The binder covers a stretch of β-strands on its target, a phage ABA sandwich domain-containing protein from Pseudomonadota. This surface mixes glutamates and threonines with aromatic and small hydrophobic side chains.

Target sequence: MTDRELLELAAHAAKFRVHGWIGEKFYVINPPNPAAHYDPFSWSPLDDDGDALRLAVKLGVCLETAASIEVGTFTYAGVTEGEYESGVEAWYVTKEAVTITAQEVYGSDPCAATRRAIVRAAAEIARAQAQ

Starting binder, a helical protein of 68 residues: SKEVIAENVVYIHNVLRSKDMDEGVDALVEVYRLSGLSKEEFVSELERRNLLTPRRRRILDKAMEKAQ

The predicted pose of the binder on its target:
């Protein structure tokens, strides 16, 4: 799934109206925004901490920081063990008691990983709603 | 029953997220026993509810081996 597809789905989950793309910037409208402020605004939850946090709060997405993420396996003497790195998990439980989970390894940028996990979880919420 | 799983999805998710894998295994064995499901039914319910990541699959596999 491309970043554009993720952002459009996340916007639908947040109940934003998609205005469109102007170059690399994604613009949305937040109804019921006050009438004096119907102008579209640039929305960038993959790049902006505030946009990501507000998205997580609006949707009720839960976050676990410093999660252990399996990135590989190792077999020794017939026993397979997981290999783990620190990361983040964004999660949400639907009204049907089905779990939505997005995991991202921190790598060099834990905040970027966290933003991406939130956006991916939001995108899956939108997909679950369309069903 | 399957209702035990549905009613406790958040708790089961927390058990599966245990930082200490052995504690997670022991807690999941207790959930399995309280569910009254067969091992196959229990695994199927966790899969259906999208509760498993690779790490949680390892916890589940160990719990199913440990359970009688």
């Amino acid at each position: 799934m491309t970043d554009r597809e993720l952002l459009e789905l996340a916007a639908h989950a947040a109940k934003f109206r998609v205005h469109g793309w102007i170059g690399e910037k994604f613009y949305v409208i937040n109804p019921p925004n006050p009438a004096a402020h119907y102008d579209p605004f640039s929305w960038s939850p993959l790049d902006d901490d505030g946009d990501a946090l507000r998205l997580a709060v609006k949707l009720g997405v839960c976050l676990e920081t410093a999660a252990s993420i399996e990135v590989g396996t190792f077999t020794y003497a017939g026993v397979t063990e997981g290999e783990y790195e620190s990361g983040v998990e964004a999660w949400y439980v639907t009204k049907e008691a089905v779990t939505i989970t997005a995991q991202e390894v921190y790598g060099s940028d834990p905040c970027a990983a966290t933003r991406r996990a939130i956006v991916r979880a939001a995108a899956e919420i939108a997909r679950a709603q369309a069903q | 029953s399957k209702e035990v799983i549905a009613e406790n999805v958040v708790y089961i998710h927390n058990v599966l997220r245990s930082k200490d894998m052995d504690e997670g295994v022991d807690a999941l064995v207790e959930v399995y026993r309280l569910s009254g499901l067969s091992k196959e039914e229990f695994v199927s319910e966790l899969e259906r509810r999208n509760l498993l990541t690779p790490r949680r699959r390892r916890i589940l596999d160990k719990a199913m081996e440990k359970a009688q």

All structures and outcomes here are computed predictions that experiments would have to confirm. Each round edits the working design, the best binder so far. Of the residues named, those numbered up to 58 are the binder's and the rest are the target's.

What do V10L and R58K do to the starting binder in round 1?

Result: The variant is inferior by the score. Val10 originally grazes the target's Trp91 and Val93, while Arg58 forms a salt bridge with Glu70. The variant cannot be placed reliably, so its contacts offer no explanation.

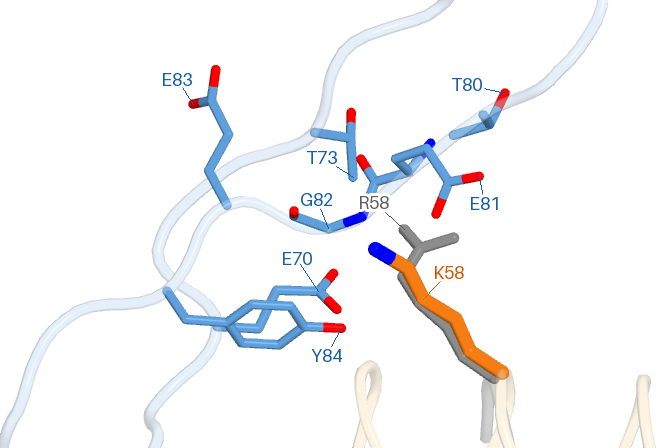
R58K is overlaid on the earlier pose, with the old side chain gray, the new one orange, and target residues including Glu70 and Thr80 blue. Here and below, any dashes link polar atoms that lie close in one sampled model; the text goes by what most predictions agree on, which may be fewer bonds.

How does round 2 go, with V9I, G24A and N50I?

Result: Superior by the score, this becomes the working design. Ile9 in helix 1 keeps the target's Ala97 but loses Val93, loop residue 50 gives up a hydrogen bond to Thr99, and position 24 has no steady contact. New packing by His13, Arg49 and Leu51 may outweigh these losses and that of Lys19's contacts.

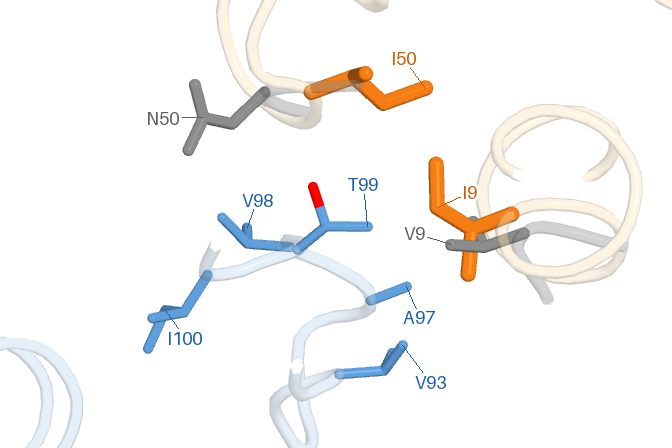
V9I and N50I appear beside target Val93, Ala97 and Thr99.

What follows from H13R and R58D in round 3?

Result: The pair is far inferior by the score, with no dependable bound model. His13 normally hydrogen-bonds to the target's Glu89 and rests against Trp91 and Thr99. Arginine may fit poorly there, and Asp58 may repel Glu70.

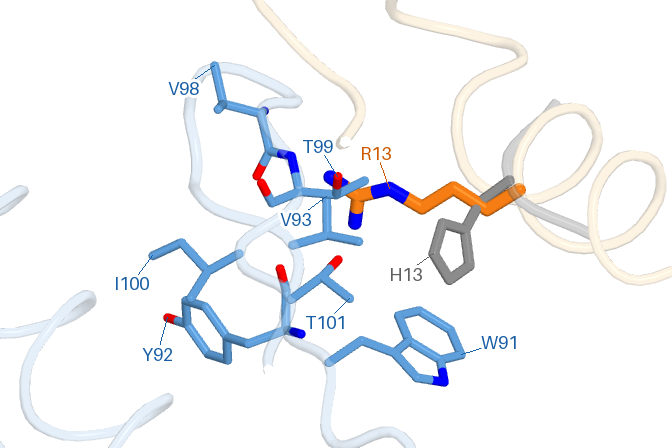
H13R is overlaid on the earlier pose near target Trp91 and Thr99.

Round 4 brings K39R and I50V. How do they fare?

Result: They are superior by the score and carry forward. Position 39 in helix 3 makes no steady contact, and either residue at 50 only brushes the target's Thr99. Leu51 gains Gln103 while His13 loses Thr99, which does not clearly explain the improvement.

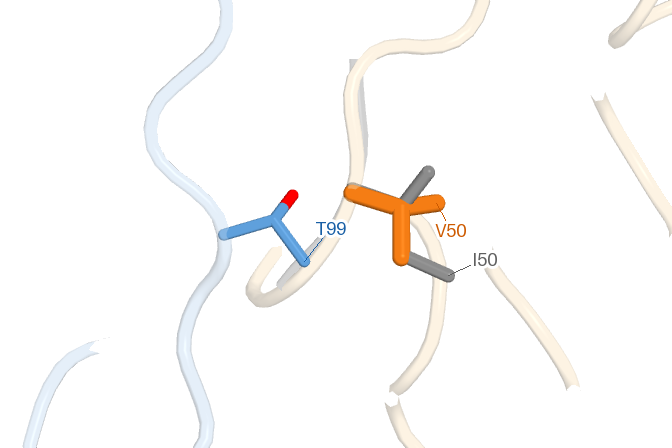
I50V is shown with target Thr99.

What about I9M with R55I in round 5?

Result: By the score, this variant is far inferior. Met9 adds contact with the target's Val93, and Ile55 in helix 4 trades Tyr84 for packing against Glu70, Thr73, Glu81 and Gly82. However, the His13 bond to Glu89 and the Arg58 bridge to Glu70 disappear, perhaps costing more than the packing supplies.

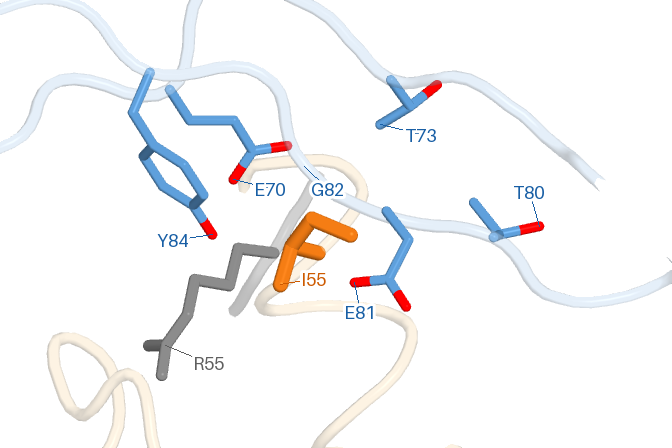
R55I is shown among target Glu70, Thr73, Glu81 and Tyr84.

How do R55M and R58M compare in round 6?

Result: The pair is superior by the score and joins the working design. Met55 lies against the target's Glu70, Thr73, Glu81 and Gly82, while Met58 exchanges the Glu70 salt bridge for contact with Thr80. The binder's Thr53 gains a hydrogen bond to Glu70. Flexible, uncharged side chains plausibly suit this patch, though neither edit can be credited alone.

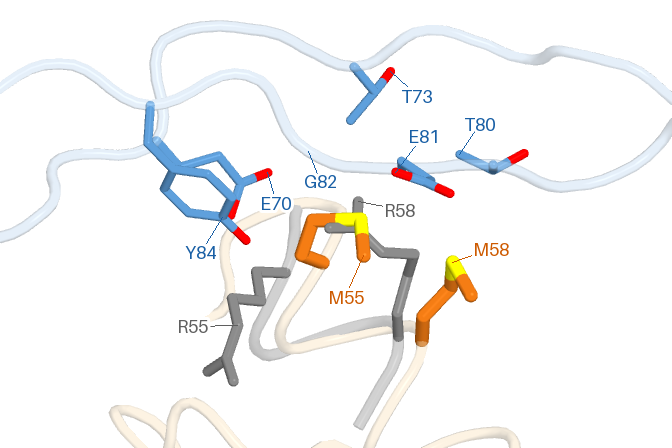
R55M and R58M appear with target Glu70, Thr73, Thr80 and Gly82.

What happens with R49K and P54A in round 7?

Result: The outcome is far inferior by the score, and the binding position is uncertain. Pro54 scarcely meets the target, but Arg49 in helix 3 hydrogen-bonds to the backbone of Glu96 and Ala97. Lysine keeps the charge yet lacks arginine's branched array of donors, a possible cause.

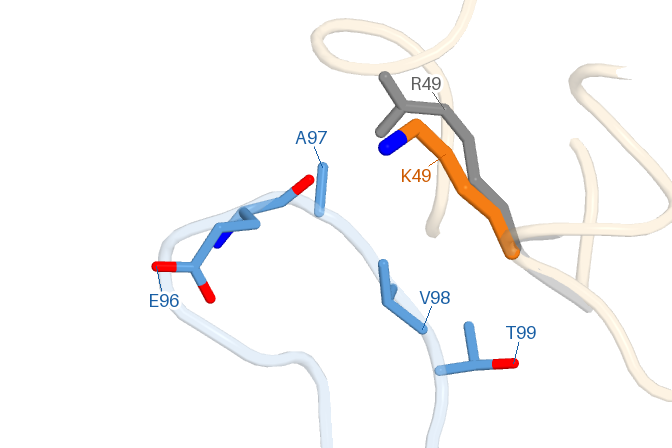
R49K is overlaid on the earlier pose beside target Glu96 through Thr99.

Round 8 combines H13S, R17Y and R49Y. What is the effect?

Result: This trio is far inferior by the score and yields no trustworthy complex. It replaces the side chains that bond to the target's Glu89, Glu64 and Glu96–Ala97 backbone, so several polar links may fail together.

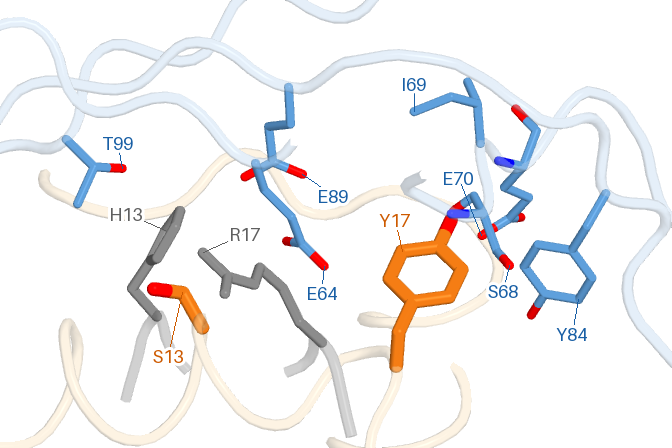
R17Y and H13S are overlaid on the earlier pose near target Glu64 and Glu89.

Where do I9M and P54W lead in round 9?

Result: They prove inferior by the score. Met9 again reaches the target's Val93, and Trp54 covers Thr80, Glu81 and Gly82. Both Thr53 and Met55 lose their hydrogen bonds to Glu70, suggesting that the large ring, despite its own backbone bond there, displaces its neighbours.

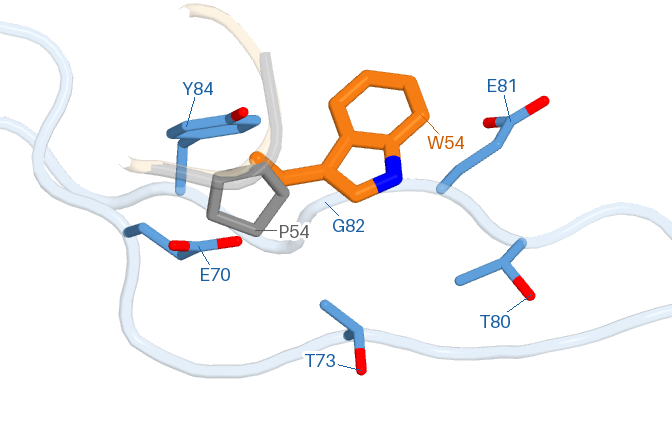
P54W appears near target Thr80, Glu81 and Gly82, with the old binder overlaid on the new pose.

How do H13R and M55R perform in round 10?

Result: By the score they are far inferior, and no reliable arrangement emerges. Long, charged side chains replace a compact ring at the target's Trp91 and a methionine at Thr73, possibly disrupting both patches.

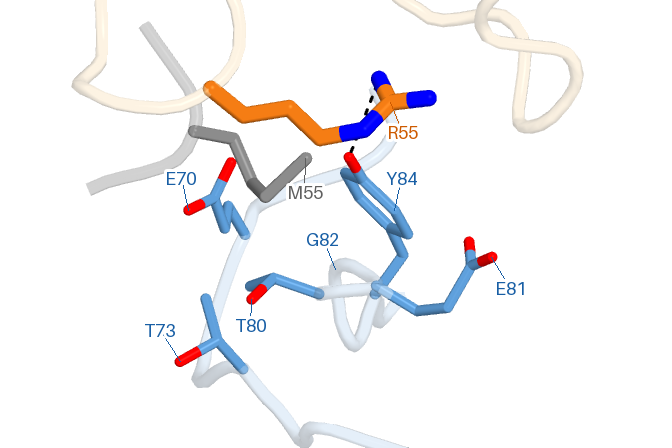
M55R is shown near target Glu70, Thr73 and Gly82.

What do H13W, V50W and M58G produce in round 11?

Result: The design is far inferior by the score, with its placement unresolved. The tryptophans may crowd the target around Trp91 and Thr99. Glycine has no side chain to offer Thr80 and tends to destabilize helices.

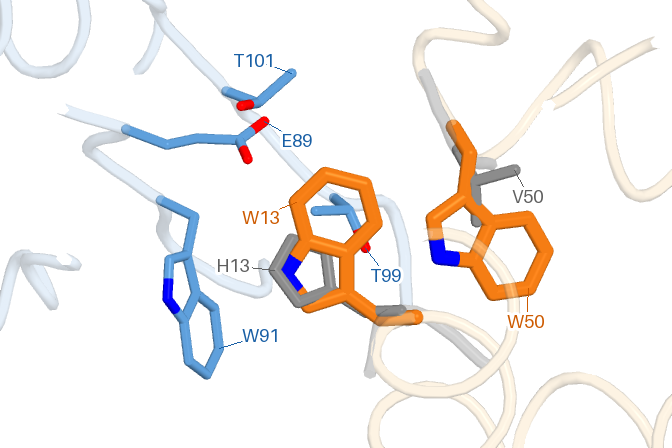
H13W and V50W appear with target Glu89, Trp91 and Thr99.

What if round 12 restores two starting residues through V50N and M55R?

Result: The reversal is far inferior by the score. Asn50 hydrogen-bonds to the target's Thr99 again, but Arg55 only skims Glu70 and Tyr84, and Leu51 leaves Thr101 and Gln103. The added bonds apparently cannot replace that packing.

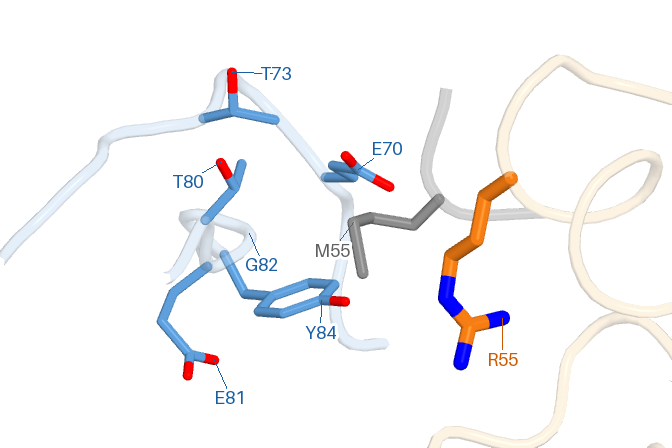
M55R is drawn with target Glu70, Thr73 and Tyr84.

How does round 13 turn out, with I9V, L51K and M55R?

Result: It is far inferior by the score. Val9 regains the target's Val93, but Lys51 loses Gln103, and Arg55 retains only its backbone bond to Glu70. His13 and Thr53 also lose hydrogen bonds. Extra positive charge seems a poor substitute for fit, even near glutamates.

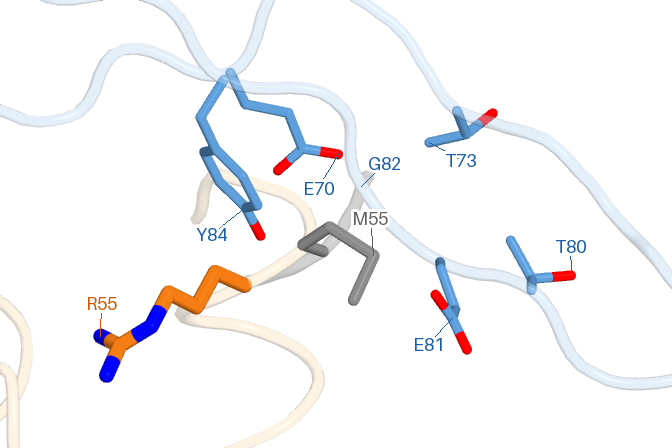
M55R appears beside target Glu70, Glu81 and Gly82.

What comes of H13L and M55S in round 14?

Result: These edits are far inferior by the score. Leu13 still touches the target's Trp91, but its side chain cannot hydrogen-bond to Glu89. Ser55 adds a bond to Glu70 yet appears too short to cover methionine's patch. Either loss could matter.

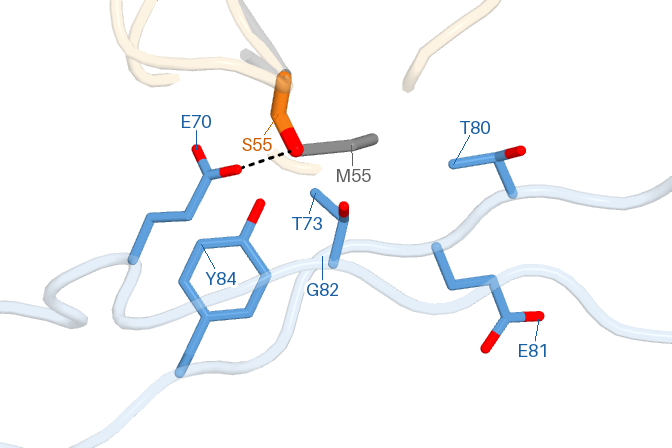
M55S is shown with target Glu70, Thr73 and Glu81.

Round 15 introduces I9S and M58D. How do they compare?

Result: The variant is inferior by the score. Position 9 shifts from the target's Ala97 to Val93, and Asp58 hardly reaches Thr80. His13 and Arg49 each lose a hydrogen bond, so the cost may extend beyond the edited sites.

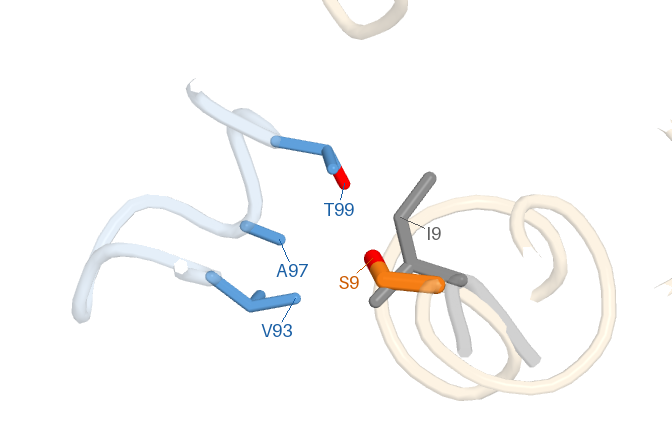
I9S is drawn near target Val93, Ala97 and Thr99.

What is the effect of V50A and R56Q in round 16?

Result: The variant is about level by the score and is not adopted. Ala50, like valine, just brushes the target's Thr99. Gln56 gives up the Glu89 salt bridge, Arg17 loses its bridge to Glu64, and Leu51 loses its packing, suggesting that these contacts are not essential.

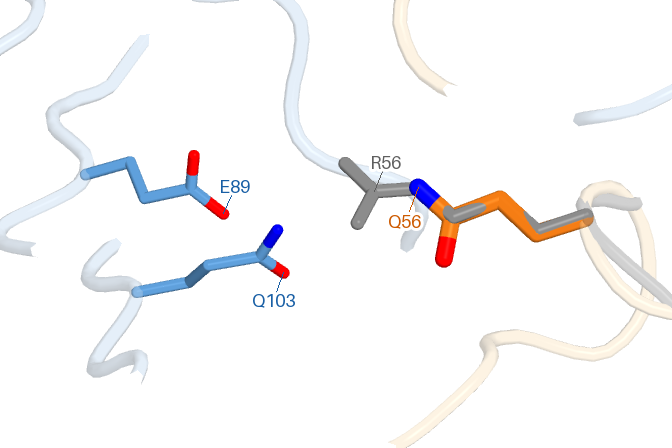
R56Q appears with target Glu89 and Gln103.

How do R49N and L51H fare in round 17?

Result: They are far inferior by the score, leaving no credible model of the complex. Asparagine may be too short to reproduce Arg49's bonds to the target backbone, while histidine puts a polar ring where leucine meets Thr101 and Gln103.

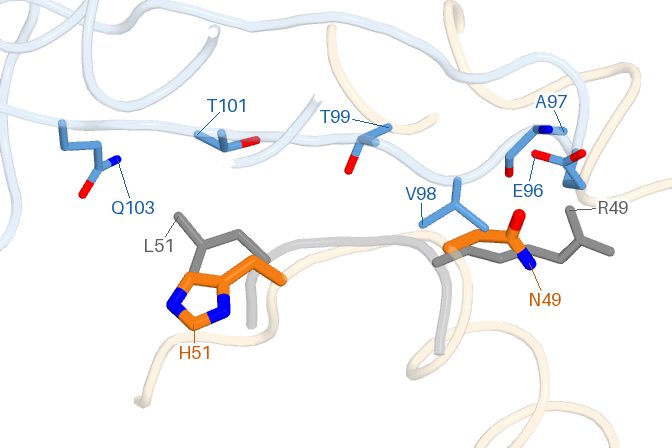
R49N and L51H are overlaid on the earlier pose near target Glu96, Ala97, Thr101 and Gln103.

What do H13R, R17I and T53V give in round 18?

Result: The combination is far inferior by the score and cannot be positioned with confidence. Besides replacing His13, it puts nonpolar side chains where Arg17 and Thr53 bond to the target's Glu64 and Glu70, possibly leaving those acids without partners.

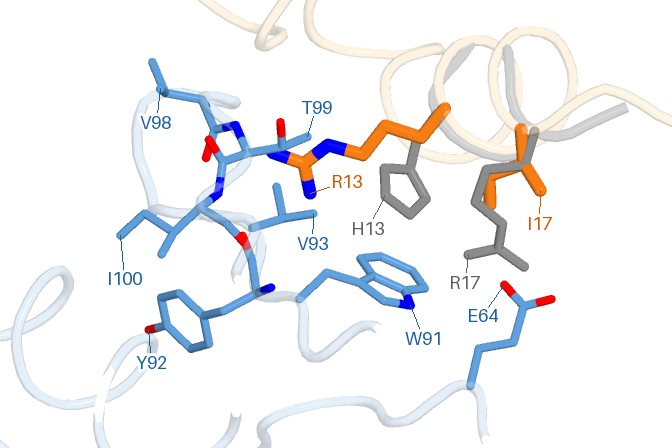
H13R and R17I are overlaid on the earlier pose beside target Glu64, Trp91 and Thr99.

The best design overall comes from round 6 and carries V9I, G24A, K39R, N50V, R55M and R58M. It is far superior to the start by the score, and its interface is predicted with confidence.

Final sequence: SKEVIAENIVYIHNVLRSKDMDEAVDALVEVYRLSGLSREEFVSELERRVLLTPMRRMILDKAMEKAQ

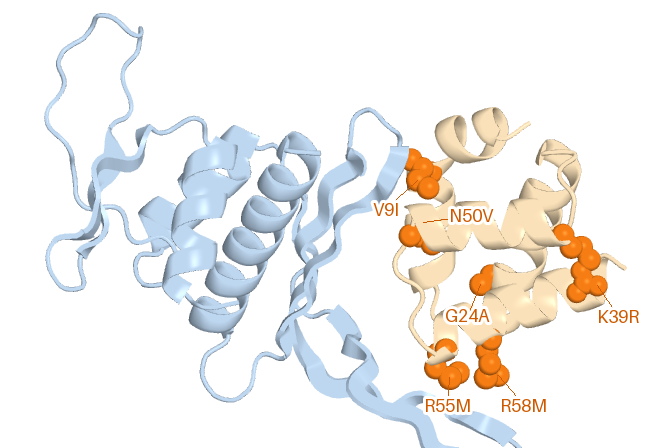
The final complex shows the target in pale blue and the binder in pale orange, with side chains that differ from the start as orange spheres.

What does this target want from a binder?

The predictions favor Arg49 bonding to the target backbone at Glu96, Ala97 and Thr99, and His13 combining ring contact at Trp91 with a hydrogen bond to Glu89. Every variant replacing either is far inferior, although each also carries other edits.

They also favor methionines at 55 and 58 over the target's Thr73 and Thr80–Gly82 patch, with Thr53 bonding to Glu70. Covering that patch is not sufficient, as the variant with Ile55 and Met9 shows. Hydrophobic Ile9, Val10 and Leu51 supply further packing, position 50 accepts a small nonpolar residue, and the salt bridges from Arg17 and Arg56 appear less important.

Within the combinations tried, the predictions argue against methionine at 9, tryptophan at 54, aspartate at 58, and exchanging Met55 for arginine or serine.